# Mutations in a helical minibinder against CheW

The binder covers a surface of the chemotaxis protein CheW that consists mostly of β-strands, with a short helical stretch alongside. Nonpolar side chains lie there among charged residues and accessible backbone groups. All structures are models, and computation, not experiment, decides whether a mutation counts as strengthening, weakening or maintaining binding.

Target sequence: MPEKEKSMHKSCQVLTFKLEEEIYGVDIMSVREVLDYTSVTKVPQTPEYMVGVINLRGNVVPVIDLKQKFGMKKTAKTVNTCIIIVEVDIDEESTVLGALADSVQEVVEFDGASIEEAPKIGTQLKTAFIDGMAKKEDGFVILLNVNSVFSTNELVNIATTTEMLQAKTPAHDPVEASV

Starting binder, 67 residues: DEEIELLRRLSRIAFKLQRIFFKLKKIAEKRGEDSEEFAELFMFFLRLFIRFNTRLREAIRRRRRRQ

Backbone model:
């Protein structure tokens, strides 16, 4: 086959991170920030995977434990634990949430041709939120689609809770945003 | 647009540097050597890349609105 087909595929840049022993990745275009894990304000009557909320420059941002969402042990707070701030689309609207990771790794660029389809696995795994697998020097990166990790209903519930908290939160000390 | 081209170049530089310092951190860890400064530099350039990439997206959106 002509090499032109490979050159027509857009490379993608992926922020990689660890959940337990595996390396996951999300499209860098979805990522707003990476924060150290600090205290998170618990919100009662939320799903277990919702750790709580943080105040990010006057905005209430929900923090989600991806490990718990995926049926793993909850994320421990260590010096390496990070909150990855991502933009998620809900019905042509976008919302911002934080995703816990055991650690962030590097941002890596993959050639689109090097991305393989996710393996076929029975109904025990939720492959709907996996865009594919990419080969890295020391193994594979499981590529997540952040827009698919949560159902529409889950995202609406998280957004509704966040909006109620936002309405109650005064903007006393806005964090200076870099421009 | 000059702003977009500058941000693309700055993004590329920050991308390369975060990869370099991540690799240096991993090498130092494997050898049992002090990796703290490499880890700090890695995180610095990682966050800088993310900031430049976000600004690049915003600049592209502004250009599209002017069209």
């Amino acid at each position: 086959m002509p090499e032109k087909e490979k050159s027509m595929h857009k490379s993608c840049q992926v922020l990689t991170f660890k959940l337990e022993e595996e390396i996951y990745g999300v499209d860098i275009m979805s990522v707003r920030e990476v924060l150290d894990y600090t205290s998170v304000t618990k919100v009662p009557q939320t799903p277990e995977y919702m750790v709580g909320v943080i105040n990010l420059r006057g905005n209430v941002v929900p923090v989600i434990d991806l490990k718990q969402k995926f049926g793993m042990k909850k994320t421990a707070k260590t010096v390496n634990t990070c909150i990855i701030i991502v933009e998620v689309d809900i019905d042509e609207e976008s919302t911002v949430l934080g995703a816990l990771a055991d650690s962030v790794q590097e941002v890596v660029e993959f050639d689109g041709a090097s991305i393989e389809e996710a393996p076929k696995i029975g109904t025990q795994l939720k492959t709907a939120f996996i865009d594919g697998m990419a080969k890295k020097e020391d193994g594979f990166v499981i590529l997540l689609n952040v827009n698919s990790v949560f159902s529409t209903n889950e995202l609406v519930n998280i957004a509704t809770t966040t909006e109620m908290l936002q309405a109650k939160t005064p903007a006393h000390d806005p964090v200076e945003a870099s421009v | 647009d000059e702003e977009i081209e500058l941000l693309r170049r700055l993004s590329r530089i920050a991308f390369k540097l975060q990869r370099i310092f991540f690799k240096l951190k991993k090498i130092a860890e494997k050898r049992g050597e002090d990796s703290e400064e490499f880890a700090e530099l890695f995180m610095f350039f990682l966050r800088l890349f993310i900031r430049f990439n976000t600004r690049l997206r915003e600049a592209i959106r502004r250009r599209r609105r002017r069209q």

Binder helix 1 presents Phe15, Gln18, Arg19 and Phe22, mainly to the target strand from Gln105 to Val108. Helix 2 meets the same strand and extends across target residues Ile28 to Asp36. Each variant is compared with the reference, the best design so far, which is initially the starting binder. Mutations always refer to the binder.

## F22N

F22N, in helix 1, is predicted to be deleterious. Binder Phe22 lies against target Gln105 and Glu106, whereas Asn22 makes a hydrogen bond to Glu106. That bond, even with some added packing from helix 2, apparently fails to replace the broad surface of the ring. Phe22 stays.

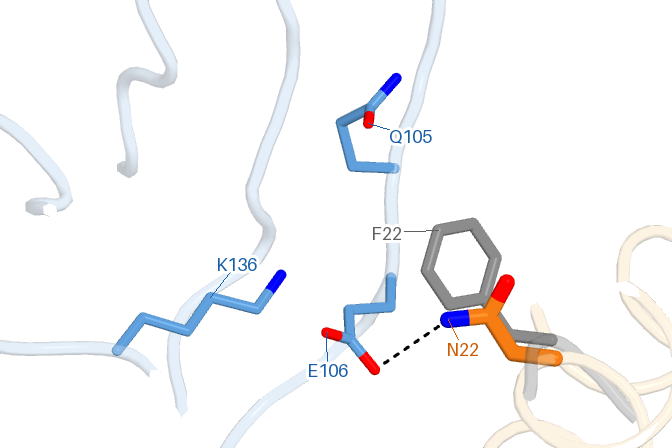
F22N with target Gln105, Glu106 and Lys136, showing the old side chain in gray, the new one in orange and target residues in blue. Here and below, any dashes link polar atoms that lie close in one sampled model; the description keeps to bonds found in a majority of the models.

## F22T

The prediction for F22T is also deleterious. Binder Thr22 still touches target Glu106 but no longer reaches Gln105, and binder Phe15 loses target Val108. Binder Lys26 gains a salt bridge to Glu106 while approaching the like charge of target Lys136. Reduced coverage of the strand is again the likely cost, and the mutation is dropped.

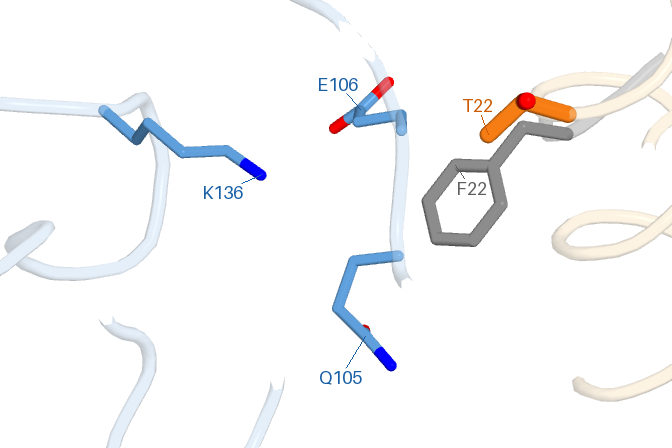
F22T beside target Gln105, Glu106 and Lys136.

## I50A

I50A, in helix 2, is predicted to be strongly deleterious. In the reference, binder Ile50 rests against target Val31 and Val34. The variant cannot be placed reliably on the target, so its contacts are unknown, but a methyl group probably leaves this nonpolar site underfilled. The reference is unchanged.

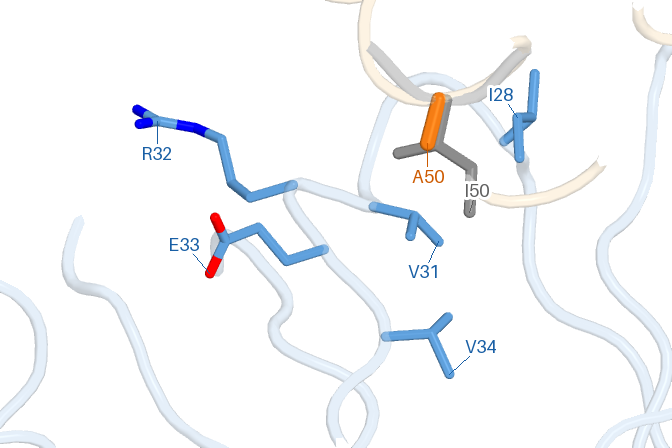
I50A overlaid on the reference pose, with target Ile28 and Val31 to Val34.

## I50R

Arginine at the same position, I50R, is likewise predicted to be strongly deleterious, and no dependable binding arrangement emerges. A long, charged side chain presumably suits the two target valines poorly. Together with the alanine result, this suggests a need for both bulk and nonpolar character. Binder Ile50 is retained.

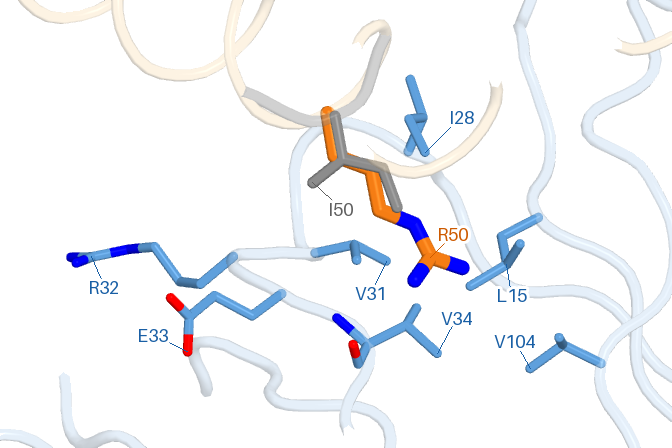
I50R overlaid on the reference pose, with target residues including Leu15, Val31, Val34 and Val104.

## R55E

The charge reversal R55E is predicted to be neutral. Neither side chain at this helix 2 position keeps a consistent contact with CheW. Binder Asn53 picks up packing against target Ile28 without evident gain, and the mutation is not carried forward.

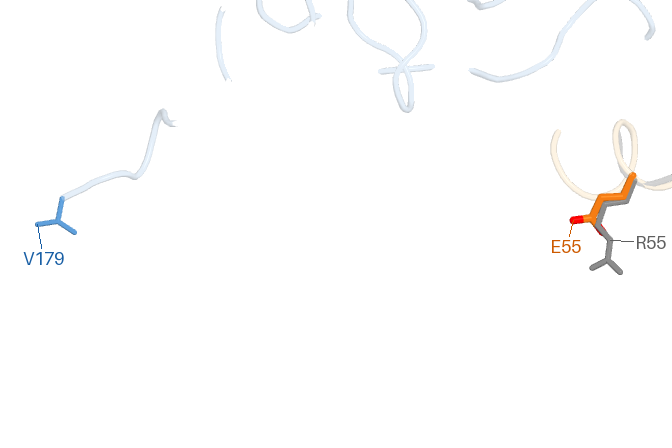
R55E with target Val179.

## R47A

For R47A, the predicted effect is neutral. Binder Arg47, in helix 2, forms a hydrogen bond to the backbone of target Val34 and a salt bridge with Asp36. Alanine gives up both, and binder Leu46 loses contact with target Val107. The arginine's polar interactions may barely repay the cost of displacing water. The reference keeps Arg47.

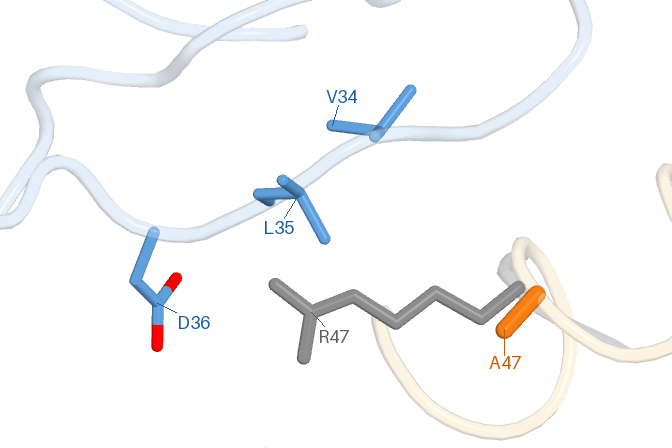
R47A next to target Val34, Leu35 and Asp36.

## I13E

I13E, in helix 1, is predicted to be beneficial. Neither isoleucine nor glutamate engages the target steadily, so the contacts do not explain the gain. Glutamate might better suit an exposed site on this positively charged binder. The variant becomes the reference.

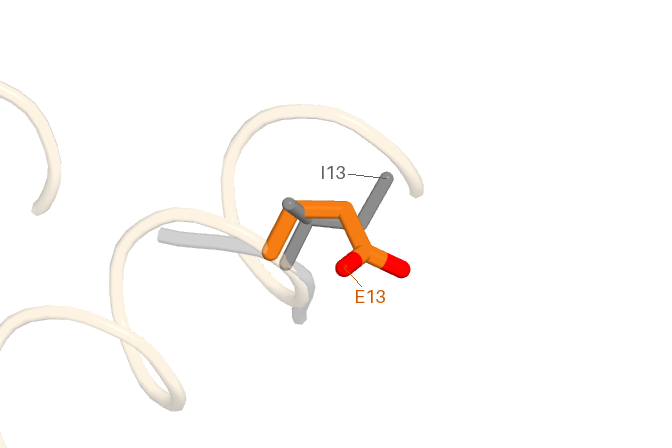
I13E, with no target residue near enough to draw.

## R19E

Added to the new reference, R19E is predicted to be strongly deleterious. Binder Arg19, in helix 1, pairs with target Glu106, and the variant has no trustworthy placement on CheW. The reversal plausibly turns attraction into repulsion, although this variant cannot separate that effect from simple loss of the salt bridge. Arg19 remains.

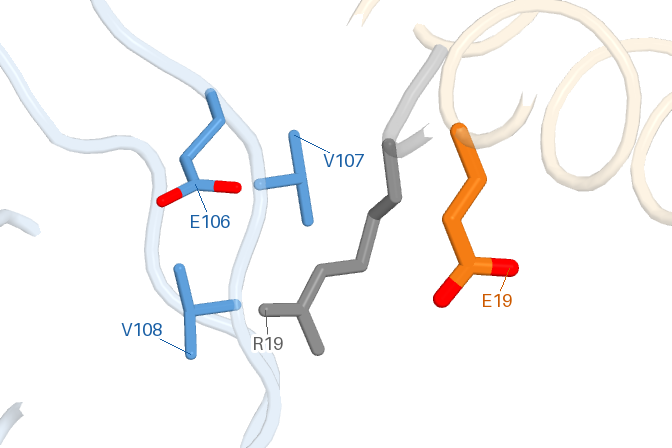
R19E with target Glu106, Val107 and Val108.

## F22N in the I13E background

With Glu13 present, F22N is again predicted to be deleterious. As before, packing against target Gln105 and Glu106 gives way to a hydrogen bond with Glu106, whose salt bridge partner now switches from binder Arg19 to Lys26. Binder Ile50 gains contact with target Ile28, and binder Thr54 bonds to the backbone of target Val31. These additions do not appear to compensate for the ring, and the reference stands.

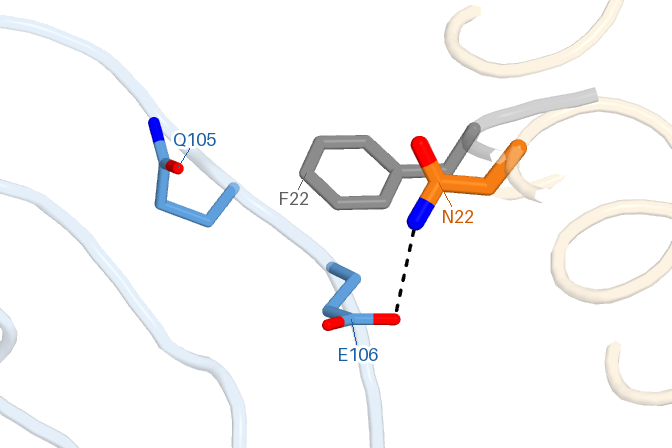
F22N beside target Gln105 and Glu106.

## T54V

A beneficial effect is predicted for T54V, in helix 2. Binder Thr54 only grazes target Val31 and Arg32, while Val54 settles against Arg32. Valine has nearly the shape of threonine, with a methyl in place of the hydroxyl, and probably makes a better partner for the aliphatic stem of the arginine. The reference now carries I13E+T54V.

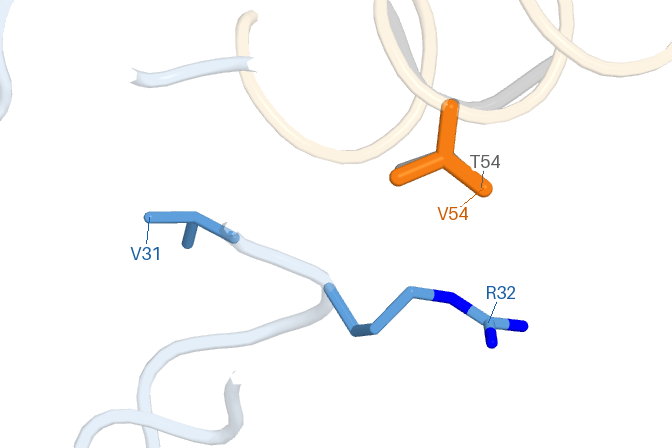
T54V with target Val31 and Arg32.

## A14M

A14M is predicted to be neutral. Binder Ala14, in helix 1, has no persistent partner on the target, and the longer methionine finds none either. The extra bulk seems to add nothing to the interface and is not kept.

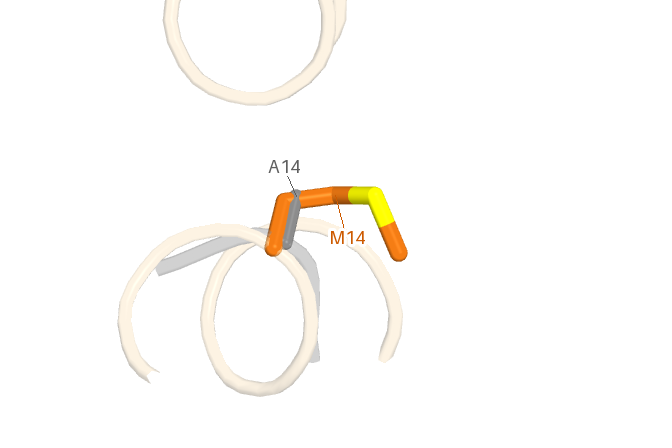
A14M, with no target residue within drawing range.

## V54D

Replacing the new valine with aspartate, V54D, is predicted to be deleterious. Packing against target Arg32 becomes a salt bridge, and binder Arg57 loses a hydrogen bond to the backbone of target Ile28. Both threonine and aspartate fare worse than valine, which suggests that nonpolar contact is worth more here than polarity or charge pairing. Val54 stays.

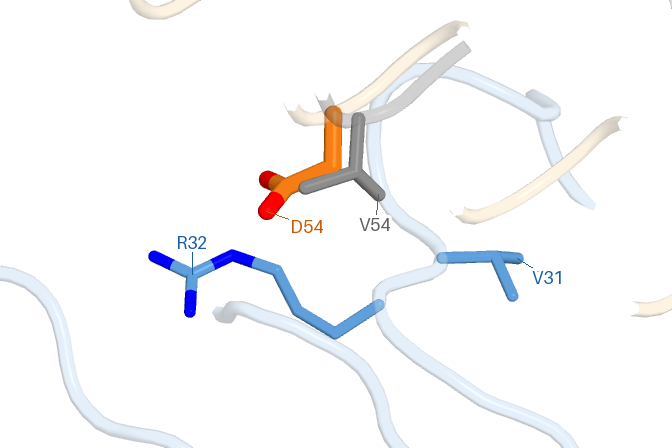
V54D next to target Val31 and Arg32.

## R12K

The prediction for R12K is neutral. This helix 1 mutation preserves the positive charge, and neither residue makes lasting contact with CheW, consistent with the lack of effect. The reference is unchanged.

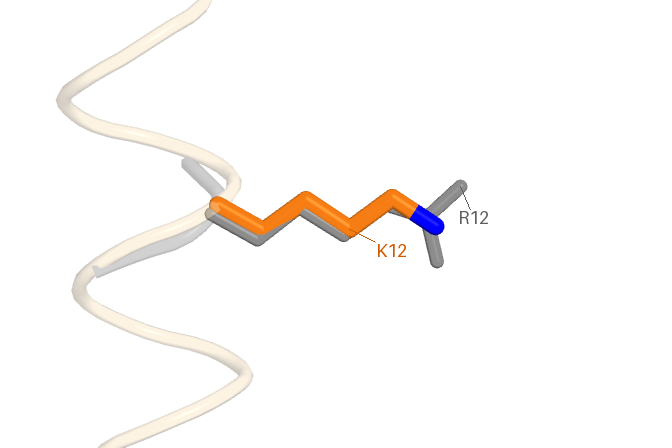
R12K, with no target residue close enough to show.

## R63A

R63A, near the end of helix 2, is predicted to be neutral. Neither arginine nor alanine holds a target contact, so this positive charge appears dispensable for modelled binding. The mutation is not adopted.

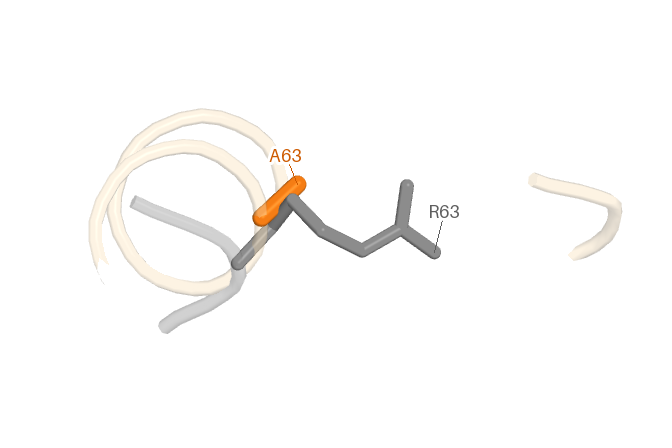
R63A, with the target too distant to draw.

## I20E

For I20E, in helix 1, the computed effect is neutral. The position lacks a stable target contact before and after the mutation. The same exchange helps at binder position 13, so that gain is unlikely to reflect a general benefit of negative charge. Ile20 is retained.

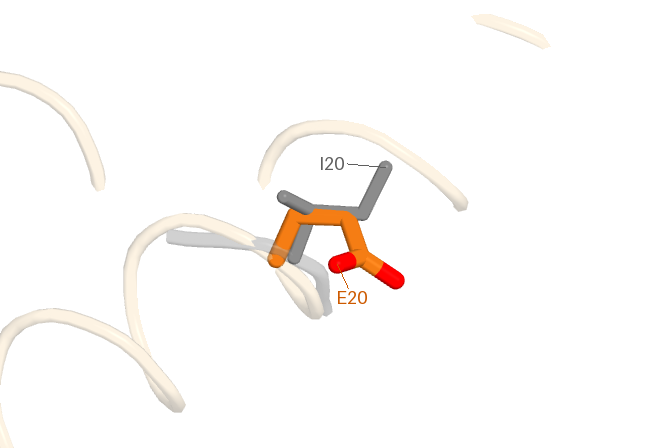
I20E, with no target residue near enough to appear.

## R47L

R47L is predicted to be neutral. Leucine trades the polar bonds to target Val34 and Asp36 for packing against Val34. Binder Met43 also gains contact with target Val104, while binder Leu46 loses target Leu15. Arginine, alanine and leucine each appear acceptable at position 47 despite their different contacts, and the reference keeps arginine.

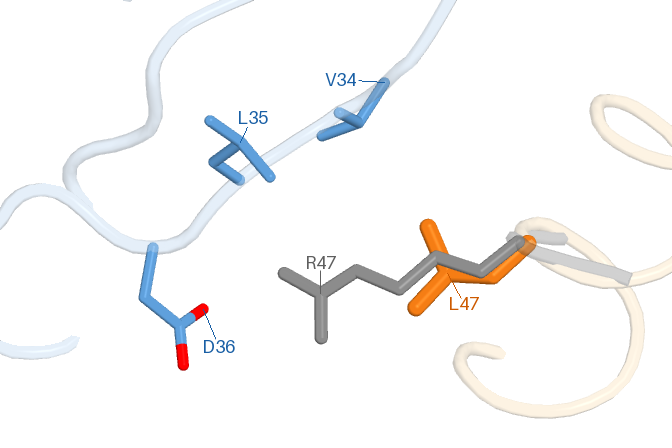
R47L beside target Val34, Leu35 and Asp36.

## L46F

L46F, in helix 2, is predicted to be strongly deleterious. Binder Leu46 fits against target Leu15 and Val107, whereas the variant yields no reliable model of the complex. The larger, rigid ring may be too bulky for this site even though it is nonpolar. Leu46 stays.

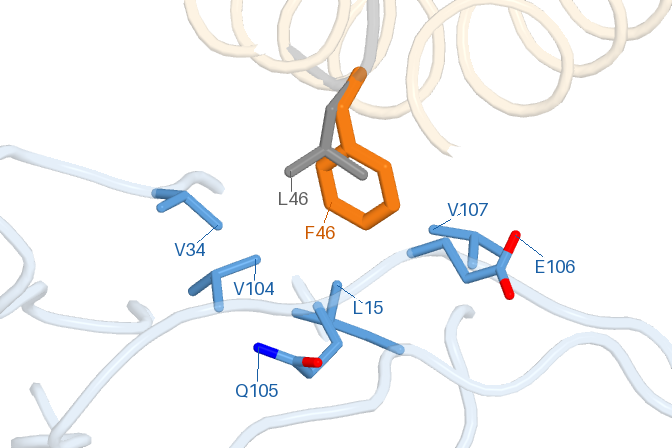
L46F overlaid on the reference pose, with target Leu15, Val34 and Val104 to Val107.

## I13E+T54V and the CheW interface

The best design overall carries I13E+T54V. It is predicted to be a large improvement on the starting binder, and its interface is modelled with confidence.

Final binder: DEEIELLRRLSREAFKLQRIFFKLKKIAEKRGEDSEEFAELFMFFLRLFIRFNVRLREAIRRRRRRQ

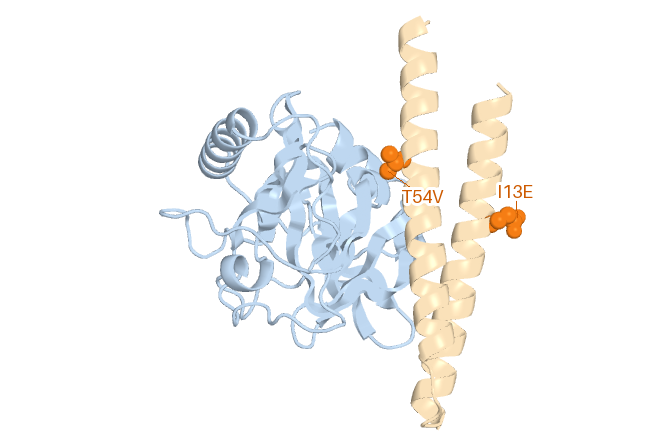
The final complex, with CheW in pale blue, the binder in pale orange and the I13E+T54V side chains as orange spheres.

The predictions favor a closely fitted nonpolar center on helix 2. Binder Leu46 meets target Leu15 and Val107, binder Ile50 meets target Val31, Arg32 and Val34, and binder Val54 lies against target Arg32. Aliphatic side chains of these sizes are preferred. Phenylalanine at 46 and alanine or arginine at 50 are strongly disfavored, and valine outperforms threonine and aspartate at 54.

On helix 1, the predictions favor the aromatic Phe22 over a small polar residue for covering target Gln105 and Glu106. They also favor keeping binder Arg19 opposite Glu106 and avoiding an acidic residue there. Binder Phe15, Phe42 and Phe49 add packing, and Gln18 and Arg57 bond to the target backbone, although no variant tests these positions.

Binder position 47 tolerates varied side chains, and the mutations away from the interface are neutral apart from the favorable Glu13. Overall, the predictions favor preserving snug nonpolar packing on CheW over trading it for a hydrogen bond at binder position 22 or a salt bridge at 54.